Designing a minibinder against a DUF806 family protein

An arginine stands on a strand of this DUF806 family protein, a positive charge among leucine, isoleucine and tyrosine side chains. These strands and their neighbouring loops form the site considered here for a helical minibinder of 63 residues.

Target sequence: MATKAAELAMLLQDNVDKFEGLSANHIHAFMIPQDDTSTDVPILVINEVPMKSRSYANNTPLTELSRIQITYYCPPTYEGDIEGLARSVETFLLPEGYALYSDAGWAMTPDSQNITNTYKFNYIKDLLD

Starting binder sequence: MEIKLTPEEQKIFDKYWPRFEELAKEYGPIQASSRVAQEAADKDGVDDMIMMLAFLEKYREQQ

Folding the sequences together gives this model.
């Protein structure tokens, strides 16, 4: 049984050829593994976002709702278009049922100098089909 | 199952429903529901997930 974050990671890994500059071994659920020591290409980490709304307690069997996020870690030496990569992932995910609701904005981490952003999605599935 | 809105939530739903309909025609109901619900939360303080589910429920009933 896979979590929603693991499912999304596998979906992106299985379709990685559609995304310029991304490799399957740099897409992770929950945390960056210690063996992923890349300093030259983007790393994506997918996490579940807690749902504290009363709507979660009232969720119906007709609609599945989850919240997940993708955090992009882009090394300062990366010469590709990280915003374009993130938008291509967003565009790919929309027909899969993931609707972007938050784009935190690109920022540099002071300790690693990585350029990072977090995109948050509502996952919405009609359970009647 | 019907999403149960409080009277205050229903008022906000009615305020934003035309905006949702407009965006749903251009971008589809999933993207529209997410964006308009976030707008309603930002401006009127409503729970965005309740609004999103309510927009989708009414949209689905009209199909």
């Amino acid at each position: 049984m896979a979590t929603k974050a693991a499912e999304l990671a596998m979906l992106l890994q299985d379709n990685v050829d559609k995304f310029e500059g991304l490799s399957a071994n740099h897409i992770h659920a929950f945390m960056i593994p210690q063996d992923d020591t890349s300093t030259d290409v983007p790393i994506l980490v997918i996490n579940e976002v807690p749902m504290k709304s009363r709507s979660y307690a009232n969720n119906t069997p007709l609609t599945e709702l989850s919240r997940i996020q993708i955090t992009y870690y882009c090394p300062p030496t990366y010469e590709g278009d990280i915003e374009g990569l993130a938008r291509s992932v967003e565009t790919f995910l929309l027909p899969e049922g993931y609707a972007l609701y938050s784009d935190a904005g690109w920022a540099m981490t002071p300790d690693s100098q990585n350029i990072t952003n977090t995109y948050k999605f509502n996952y919405i599935k009609d359970l009647l089909d | 199952m019907e999403i149960k809105l409080t009277p205050e939530e229903q008022k906000i739903f009615d305020k934003y429903w035309p905006r949702f309909e407009e965006l749903a025609k251009e971008y589809g109901p999933i993207q529209a529901s997410s964006r308009v619900a976030q707008e309603a939360a930002d401006k009127d303080g409503v729970d965005d997930m309740i609004m999103m589910l309510a927009f989708l429920e009414k949209y689905r009933e009209q199909q």

Nothing here has been tested at the bench: the structures and all changes in binding come from computation. Substitutions are always in the binder. Each design is made from the best so far, the incumbent, and compared with it, and its substitutions carry forward only if it takes over. The first incumbent is the starting binder, which the model cannot place on the target with confidence.

Design 1. Asp47Glu is predicted to leave binding about the same. The substitution lengthens an acidic side chain in a binder loop by one methylene. Neither version has a dependable placement on the target, so there are no contacts to compare, and the starting binder remains the incumbent.

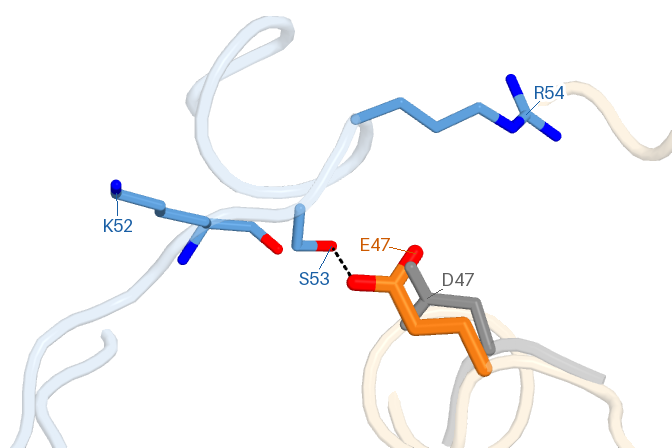
Asp47Glu with target Lys52, Ser53 and Arg54, with the old side chain in gray, the new one in orange and target residues in blue. Dashes in these pictures mark polar contacts in a single prediction; the description keeps to bonds found in a majority of the models.

Design 2. With Lys4Tyr, the modelled interaction is essentially unchanged. An aromatic ring replaces a flexible, positive side chain in the loop near the binder's N-terminus, but the binder's position stays uncertain. The tyrosine is not kept.

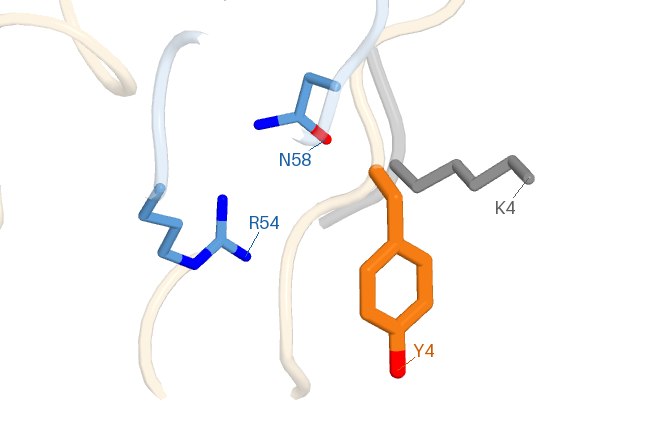
Lys4Tyr with target Arg54 and Asn58.

Design 3. Glu2Arg/Asp47Glu/Leu56Phe is predicted to bind far better, and becomes the incumbent. A well-defined complex now appears. Binder Arg2 lies against target Thr60 and Leu62, and binder Glu47 against target Ser53. Phe56, on the binder's third helix, covers target Thr63, Ile124 and Asp126, a strand surface that plausibly suits a flat ring. Asp47Glu made little difference alone, but credit within this combination cannot be assigned.

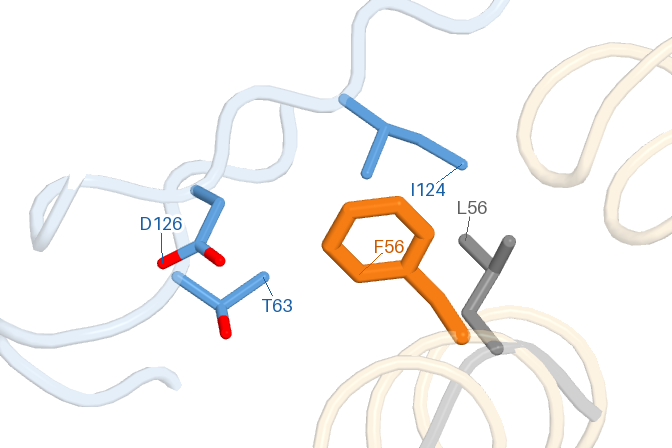
Leu56Phe with target Thr63, Ile124 and Asp126.

Design 4. Glu47Met is predicted to impair binding severely. The incumbent's loop glutamate rests against target Ser53; with methionine, the whole binder loses its reliable placement. That modest contact hardly explains so large an effect. Target Lys52 and Arg54 flank the serine, so a negative charge may help here.

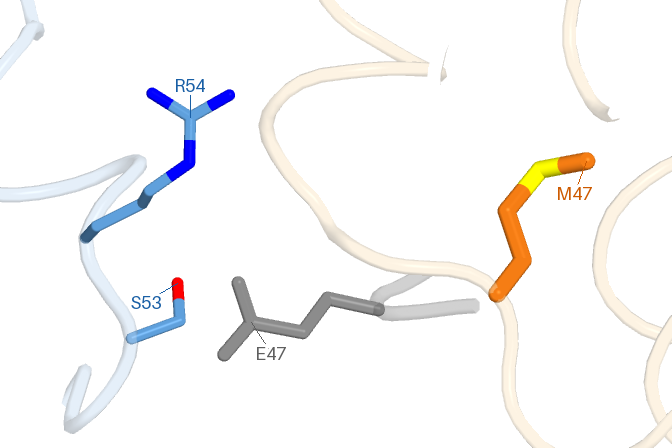
Glu47Met, laid onto the earlier design's pose, with target Ser53 and Arg54.

Design 5. Glu9Arg makes the modelled interaction much weaker. Glu9, on the binder's first helix, forms a salt bridge with target Arg54, whereas the arginine finds no lasting partner. Also lost are the hydrogen bond from the backbone of binder Lys4 to target Arg54 and the contact of binder Glu47 with target Ser53. Charge reversal probably turns attraction into repulsion.

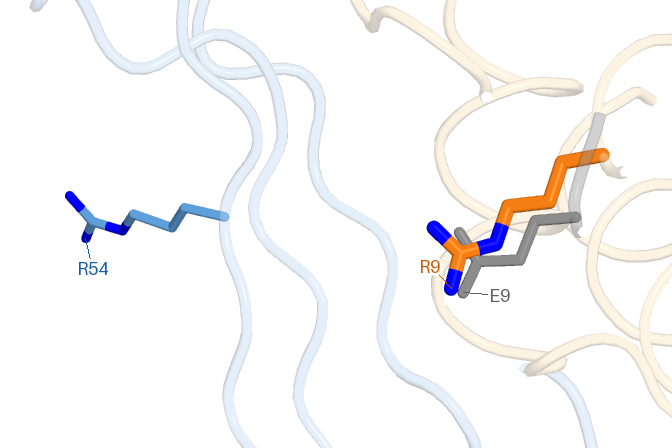
Glu9Arg with target Arg54.

Design 6. Gln31Lys/Met49Pro is far less likely to bind, by the model. In the incumbent, Gln31 on the second helix hydrogen-bonds to the backbone of target Tyr98 and touches target Ala99, while Met49 on the third lies against target Met51 and Arg67. The variant has no trustworthy docked position. Lysine cannot reproduce an amide's hydrogen bonding and proline can distort a helix, so either could be responsible.

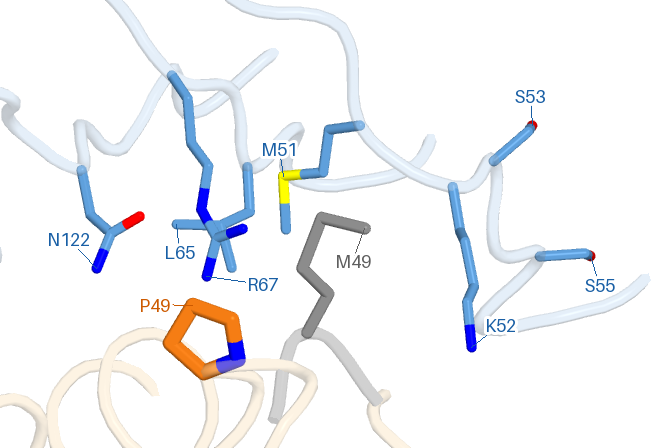
Met49Pro with target Met51, Lys52, Leu65 and Arg67.

Design 7. With Glu9Ile, the modelled interface deteriorates. Isoleucine makes no persistent contact, so the salt bridge to target Arg54 goes, and binder Lys4 and Glu47 lose the same contacts as in design 5. Since a neutral side chain also costs something, the attraction itself seems to matter, with repulsion perhaps explaining arginine's larger penalty.

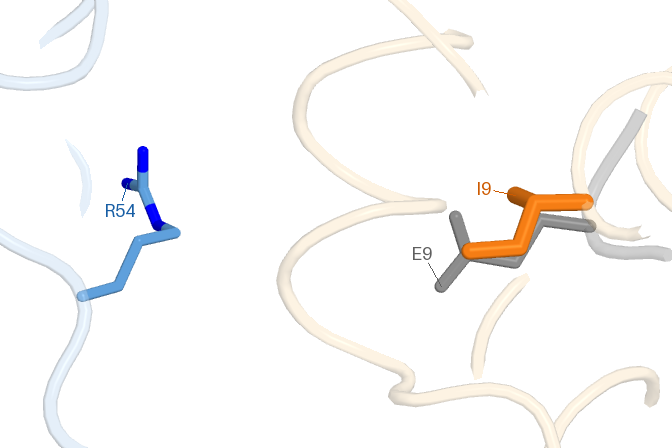
Glu9Ile with target Arg54.

Design 8. Met49Glu is predicted to improve binding. Methionine only leans on target Met51 and Arg67. Glutamate keeps the Met51 contact, forms a salt bridge with Arg67, reaches target Leu65 and Lys52, and hydrogen-bonds to that lysine's backbone. Binder Leu53 also meets target Leu65, although binder Glu47 leaves target Ser53. The likely advantage is a side chain that both fits the space and complements the charge. This is the new incumbent.

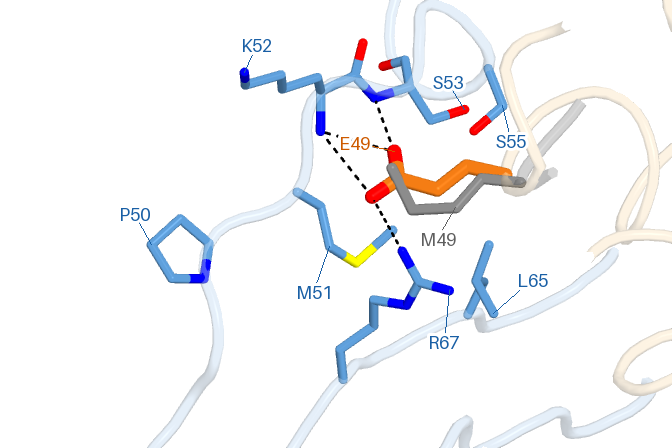
Met49Glu with target Met51, Lys52, Leu65 and Arg67.

Design 9. Asp48Glu/Glu49Ala is predicted to bind much worse. Binder position 48 keeps its salt bridge with target Arg67, but Ala49 touches only target Met51, giving up the glutamate's polar bonds and wider packing. Binder Gln31 also parts from target Tyr98 and Ala99. New hydrogen bonds from binder Glu47 to target Ser53 and the Arg54 backbone do not compensate. The contacts point toward the alanine, though it is not tested alone.

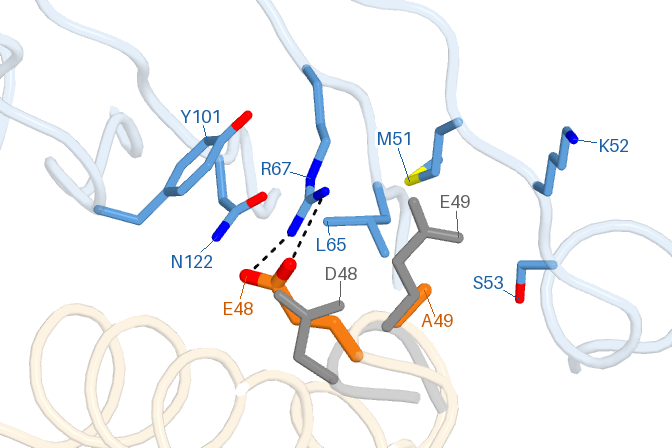
Asp48Glu/Glu49Ala with target Met51, Lys52, Leu65 and Arg67.

Design 10. With Arg2Asn, the modelled interaction gets stronger, and this design takes over as incumbent. Both side chains rest against target Leu62, so the local contact does not explain the gain. Elsewhere, binder Glu57 acquires a hydrogen bond to target Thr63. A smaller, neutral residue in the N-terminal loop may let the third helix settle more closely.

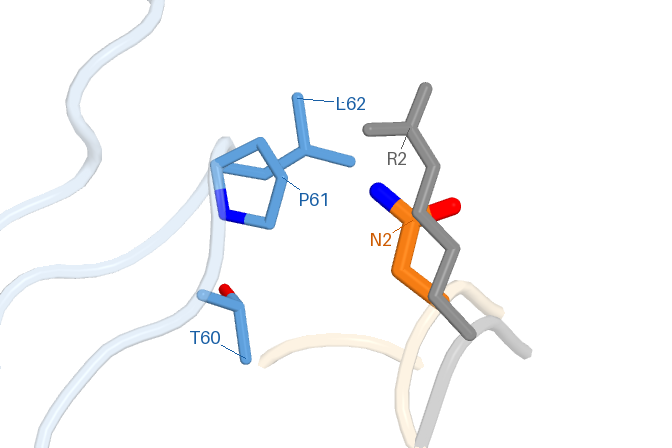
Arg2Asn with target Thr60, Pro61 and Leu62.

Design 11. Glu47Tyr/Asp48Thr/Met52Tyr is predicted to impair binding greatly. In the incumbent, Glu47 and Asp48 form salt bridges with target Lys52 and Arg67 respectively, and Met52 fits against target Leu65 and Asn122. The variant cannot be placed with confidence. It removes negative charge from a basic region and adds bulky rings, and these effects cannot be separated.

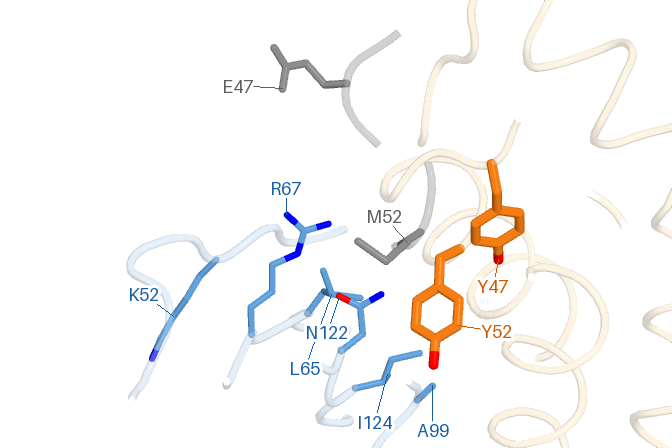
Glu47Tyr and Met52Tyr with target Lys52, Leu65, Asn122 and Ile124.

Design 12. Glu49Met is predicted to bind worse. The restored methionine fills the space well, touching target Met51, Ser53, Leu65 and Arg67, but it offers neither the salt bridge to Arg67 nor the hydrogen bond to the backbone of target Lys52. This mirrors design 8 and supports the inference that the polar bonds give glutamate its edge.

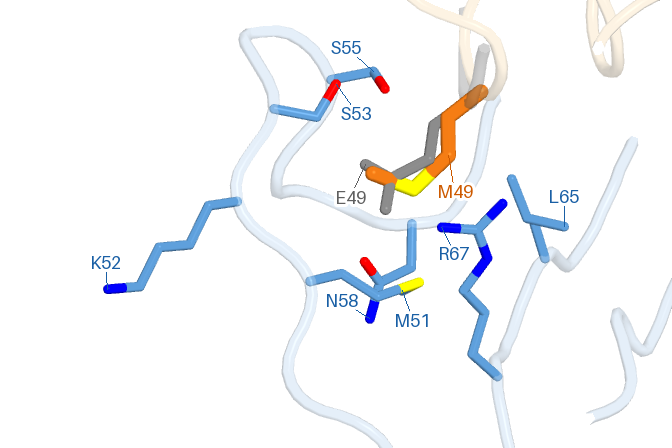
Glu49Met with target Met51, Lys52, Leu65 and Arg67.

Design 13. Glu47Gln is less likely to bind, by the model. Glutamine has nearly the shape of glutamate without the charge, and the salt bridge to target Lys52 gives way to glancing contact with target Lys52, Ser53 and Arg54. Binder Ile50 and Leu53 gain packing with target Arg54 and Tyr56 respectively, but binder Glu57 loses its hydrogen bond to target Thr63. Together with design 4, this suggests that charge matters at position 47.

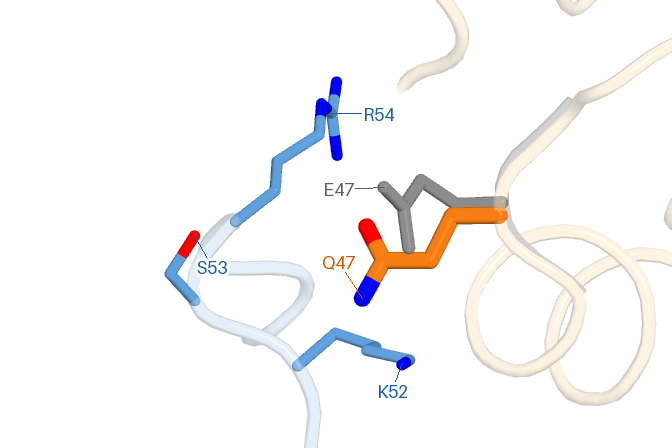
Glu47Gln with target Lys52, Ser53 and Arg54.

Design 14. With Ile30Asp/Glu49Ala/Ile50Ser, the modelled interface deteriorates sharply. No convincing complex remains. In the incumbent, Ile30 sits against target Gly97 and Ile124, Ile50 against target Tyr56, and Glu49 pairs with target Arg67. Polar groups are poor replacements in hydrophobic contacts, and alanine cannot form a salt bridge, so any of the three may contribute.

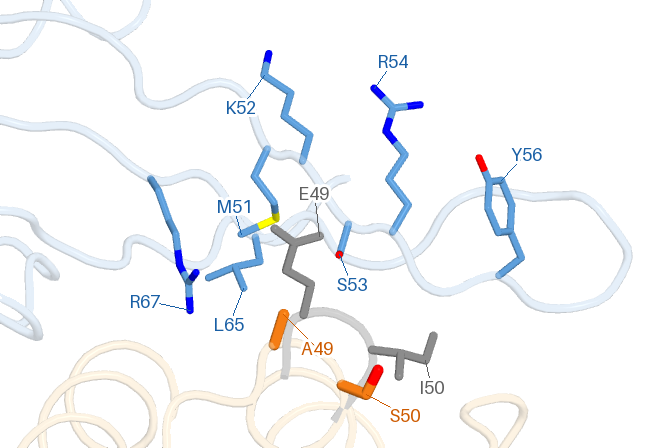
Glu49Ala and Ile50Ser with target Met51, Tyr56, Leu65 and Arg67.

Design 15. Glu9Val/Glu57Ile makes the modelled interaction far weaker. The incumbent's Glu9 pairs with target Arg54, and its Glu57, on the third helix, hydrogen-bonds to target Thr60 and Thr63. Branched hydrocarbons can do neither, and the binder's placement becomes uncertain. Design 7 already shows a cost at position 9, so the share due to position 57 is unknown.

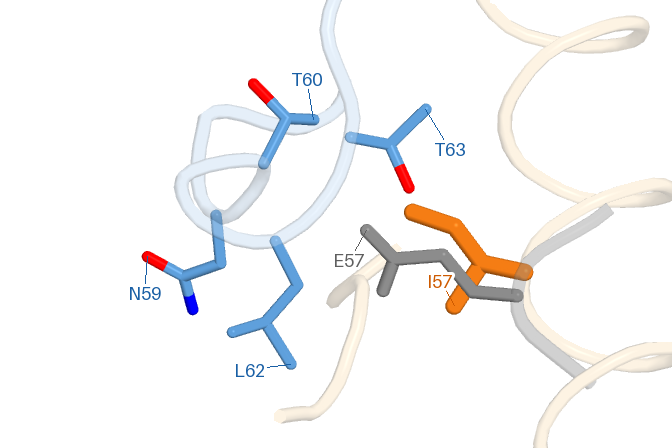
Glu57Ile with target Thr60, Leu62 and Thr63.

Design 16. Gln38Glu/Asp48Pro is predicted to bind better, and replaces the incumbent. Gln38, on the second helix, only grazes target Tyr101. Glu38 lies against that ring, forms a salt bridge with target Arg67 and hydrogen-bonds to target Asn122. Pro48 gives up the aspartate's bridge and just brushes Arg67, so the arginine in effect changes partners. Binder Ser34 and Met52 gain packing with target Asn122 and Ile124 respectively, while binder Glu49 loses it with target Lys52. Proline is often tolerated at the start of a helix, as here, but neither substitution is tested separately.

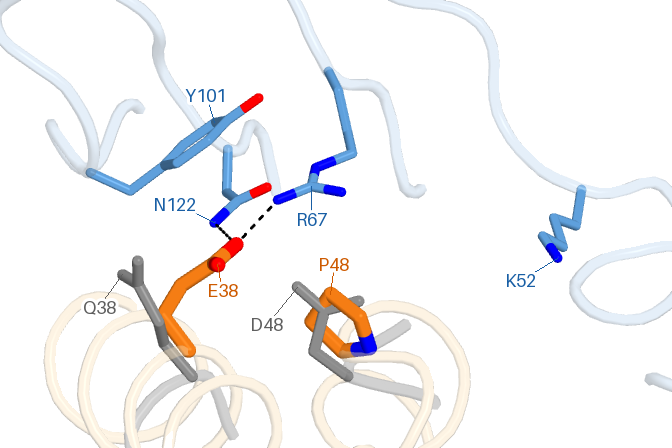
Gln38Glu/Asp48Pro with target Arg67, Tyr101 and Asn122.

Design 17. Phe56Trp is predicted to impair binding heavily. Tryptophan still touches target Thr63 and Ile124, but not target Asp126. Binder Asn2 and Glu57 both lose target Leu62, and Glu57 also loses its hydrogen bond to target Thr63. The larger ring probably pushes this end of the helix out of position.

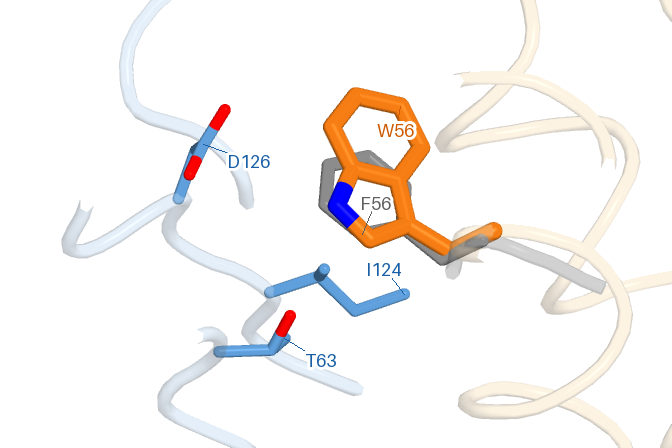
Phe56Trp with target Thr63, Ile124 and Asp126.

Design 18. Glu49Ile/Glu57Ala is much less likely to bind, by the model. Ile49 keeps the packing with target Met51, Leu65 and Arg67 but not the salt bridge, and Ala57 no longer holds target Leu62 or Thr63. Binder Arg60 trades packing with target Asp126 for a hydrogen bond to target Thr63, and binder Ile50 gains target Ser55. Binder Asn2 and Met52 lose target Leu62 and Ile124 respectively. The helix appears to shift once both polar anchors are gone.

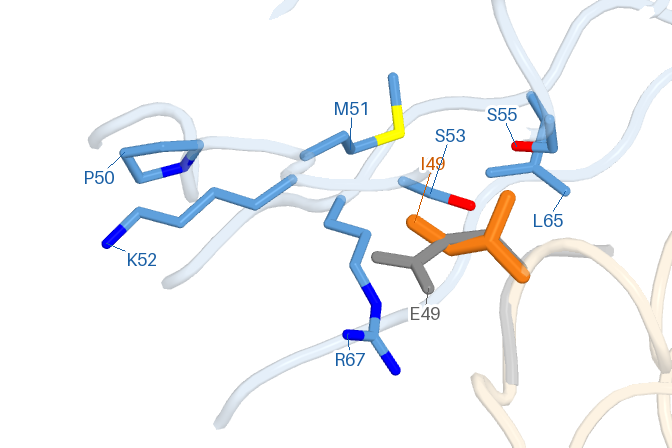
Glu49Ile with target Met51, Leu65 and Arg67.

Design 19. Gln31Glu is predicted to bind worse. Glutamine hydrogen-bonds to the backbone of target Tyr98 and rests against target Ala99, whereas glutamate only skims target Leu94 and Ala99. An amide can donate a hydrogen bond and a carboxylate cannot, which probably explains the loss. The same exchange, part of a predicted gain at position 38, finds no salt bridge here.

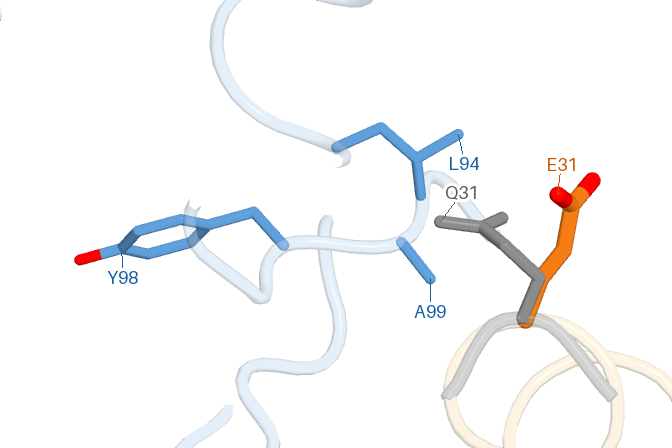
Gln31Glu with target Leu94, Tyr98 and Ala99.

The best overall is design 16, which carries Glu2Asn/Gln38Glu/Asp47Glu/Asp48Pro/Met49Glu/Leu56Phe relative to the start. It has a confidently modelled interface and is predicted to bind far better than the starting binder.

Final binder sequence: MNIKLTPEEQKIFDKYWPRFEELAKEYGPIQASSRVAEEAADKDGVEPEIMMLAFFEKYREQQ

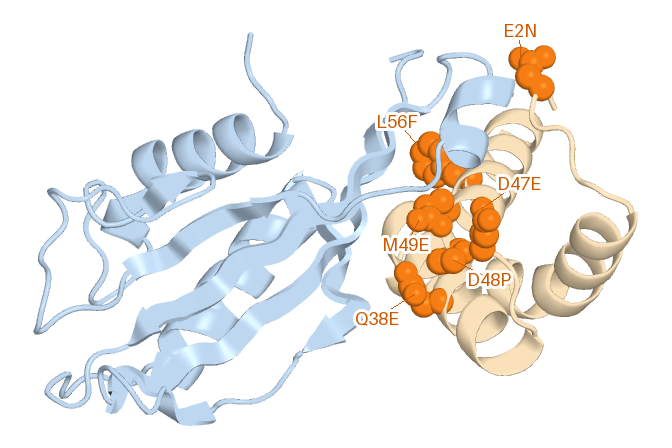
The final complex, with the target in pale blue, the binder in pale orange and the side chains that differ from the start as orange spheres.

The predictions favor a binder that presents acidic side chains to this target's basic residues. Binder Glu38 and Glu49 both pair with target Arg67, and glutamate outperforms methionine at 49 in both directions of exchange. Glutamate is also preferred at binder position 47, beside target Lys52, and at position 9, which pairs with target Arg54 in earlier incumbents although it is not among the final contacts.

Alongside these charges, the modelled interface rests on hydrophobic packing from the second and third helices. Binder Ile30, Met52, Leu53 and Phe56 cover the strand surface around target Thr63, Leu65 and Ile124. Polar contacts complete it: binder Gln31 with the backbone of target Tyr98, Ser34 with target Asn122, Glu57 with target Thr63, and Arg60 with target Asp126. At binder position 2, by target Leu62, asparagine is favored over arginine. Several of these residues are never varied alone, so their importance is inferred from contacts.

The predictions argue against removing the negative charge at binder positions 9, 47 or 49, reversing it at 9, introducing it at 31, or enlarging Phe56 to tryptophan. They favor acids where a positive partner is within reach, a neutral amide against the target's backbone, and a ring at position 56 no larger than phenylalanine's.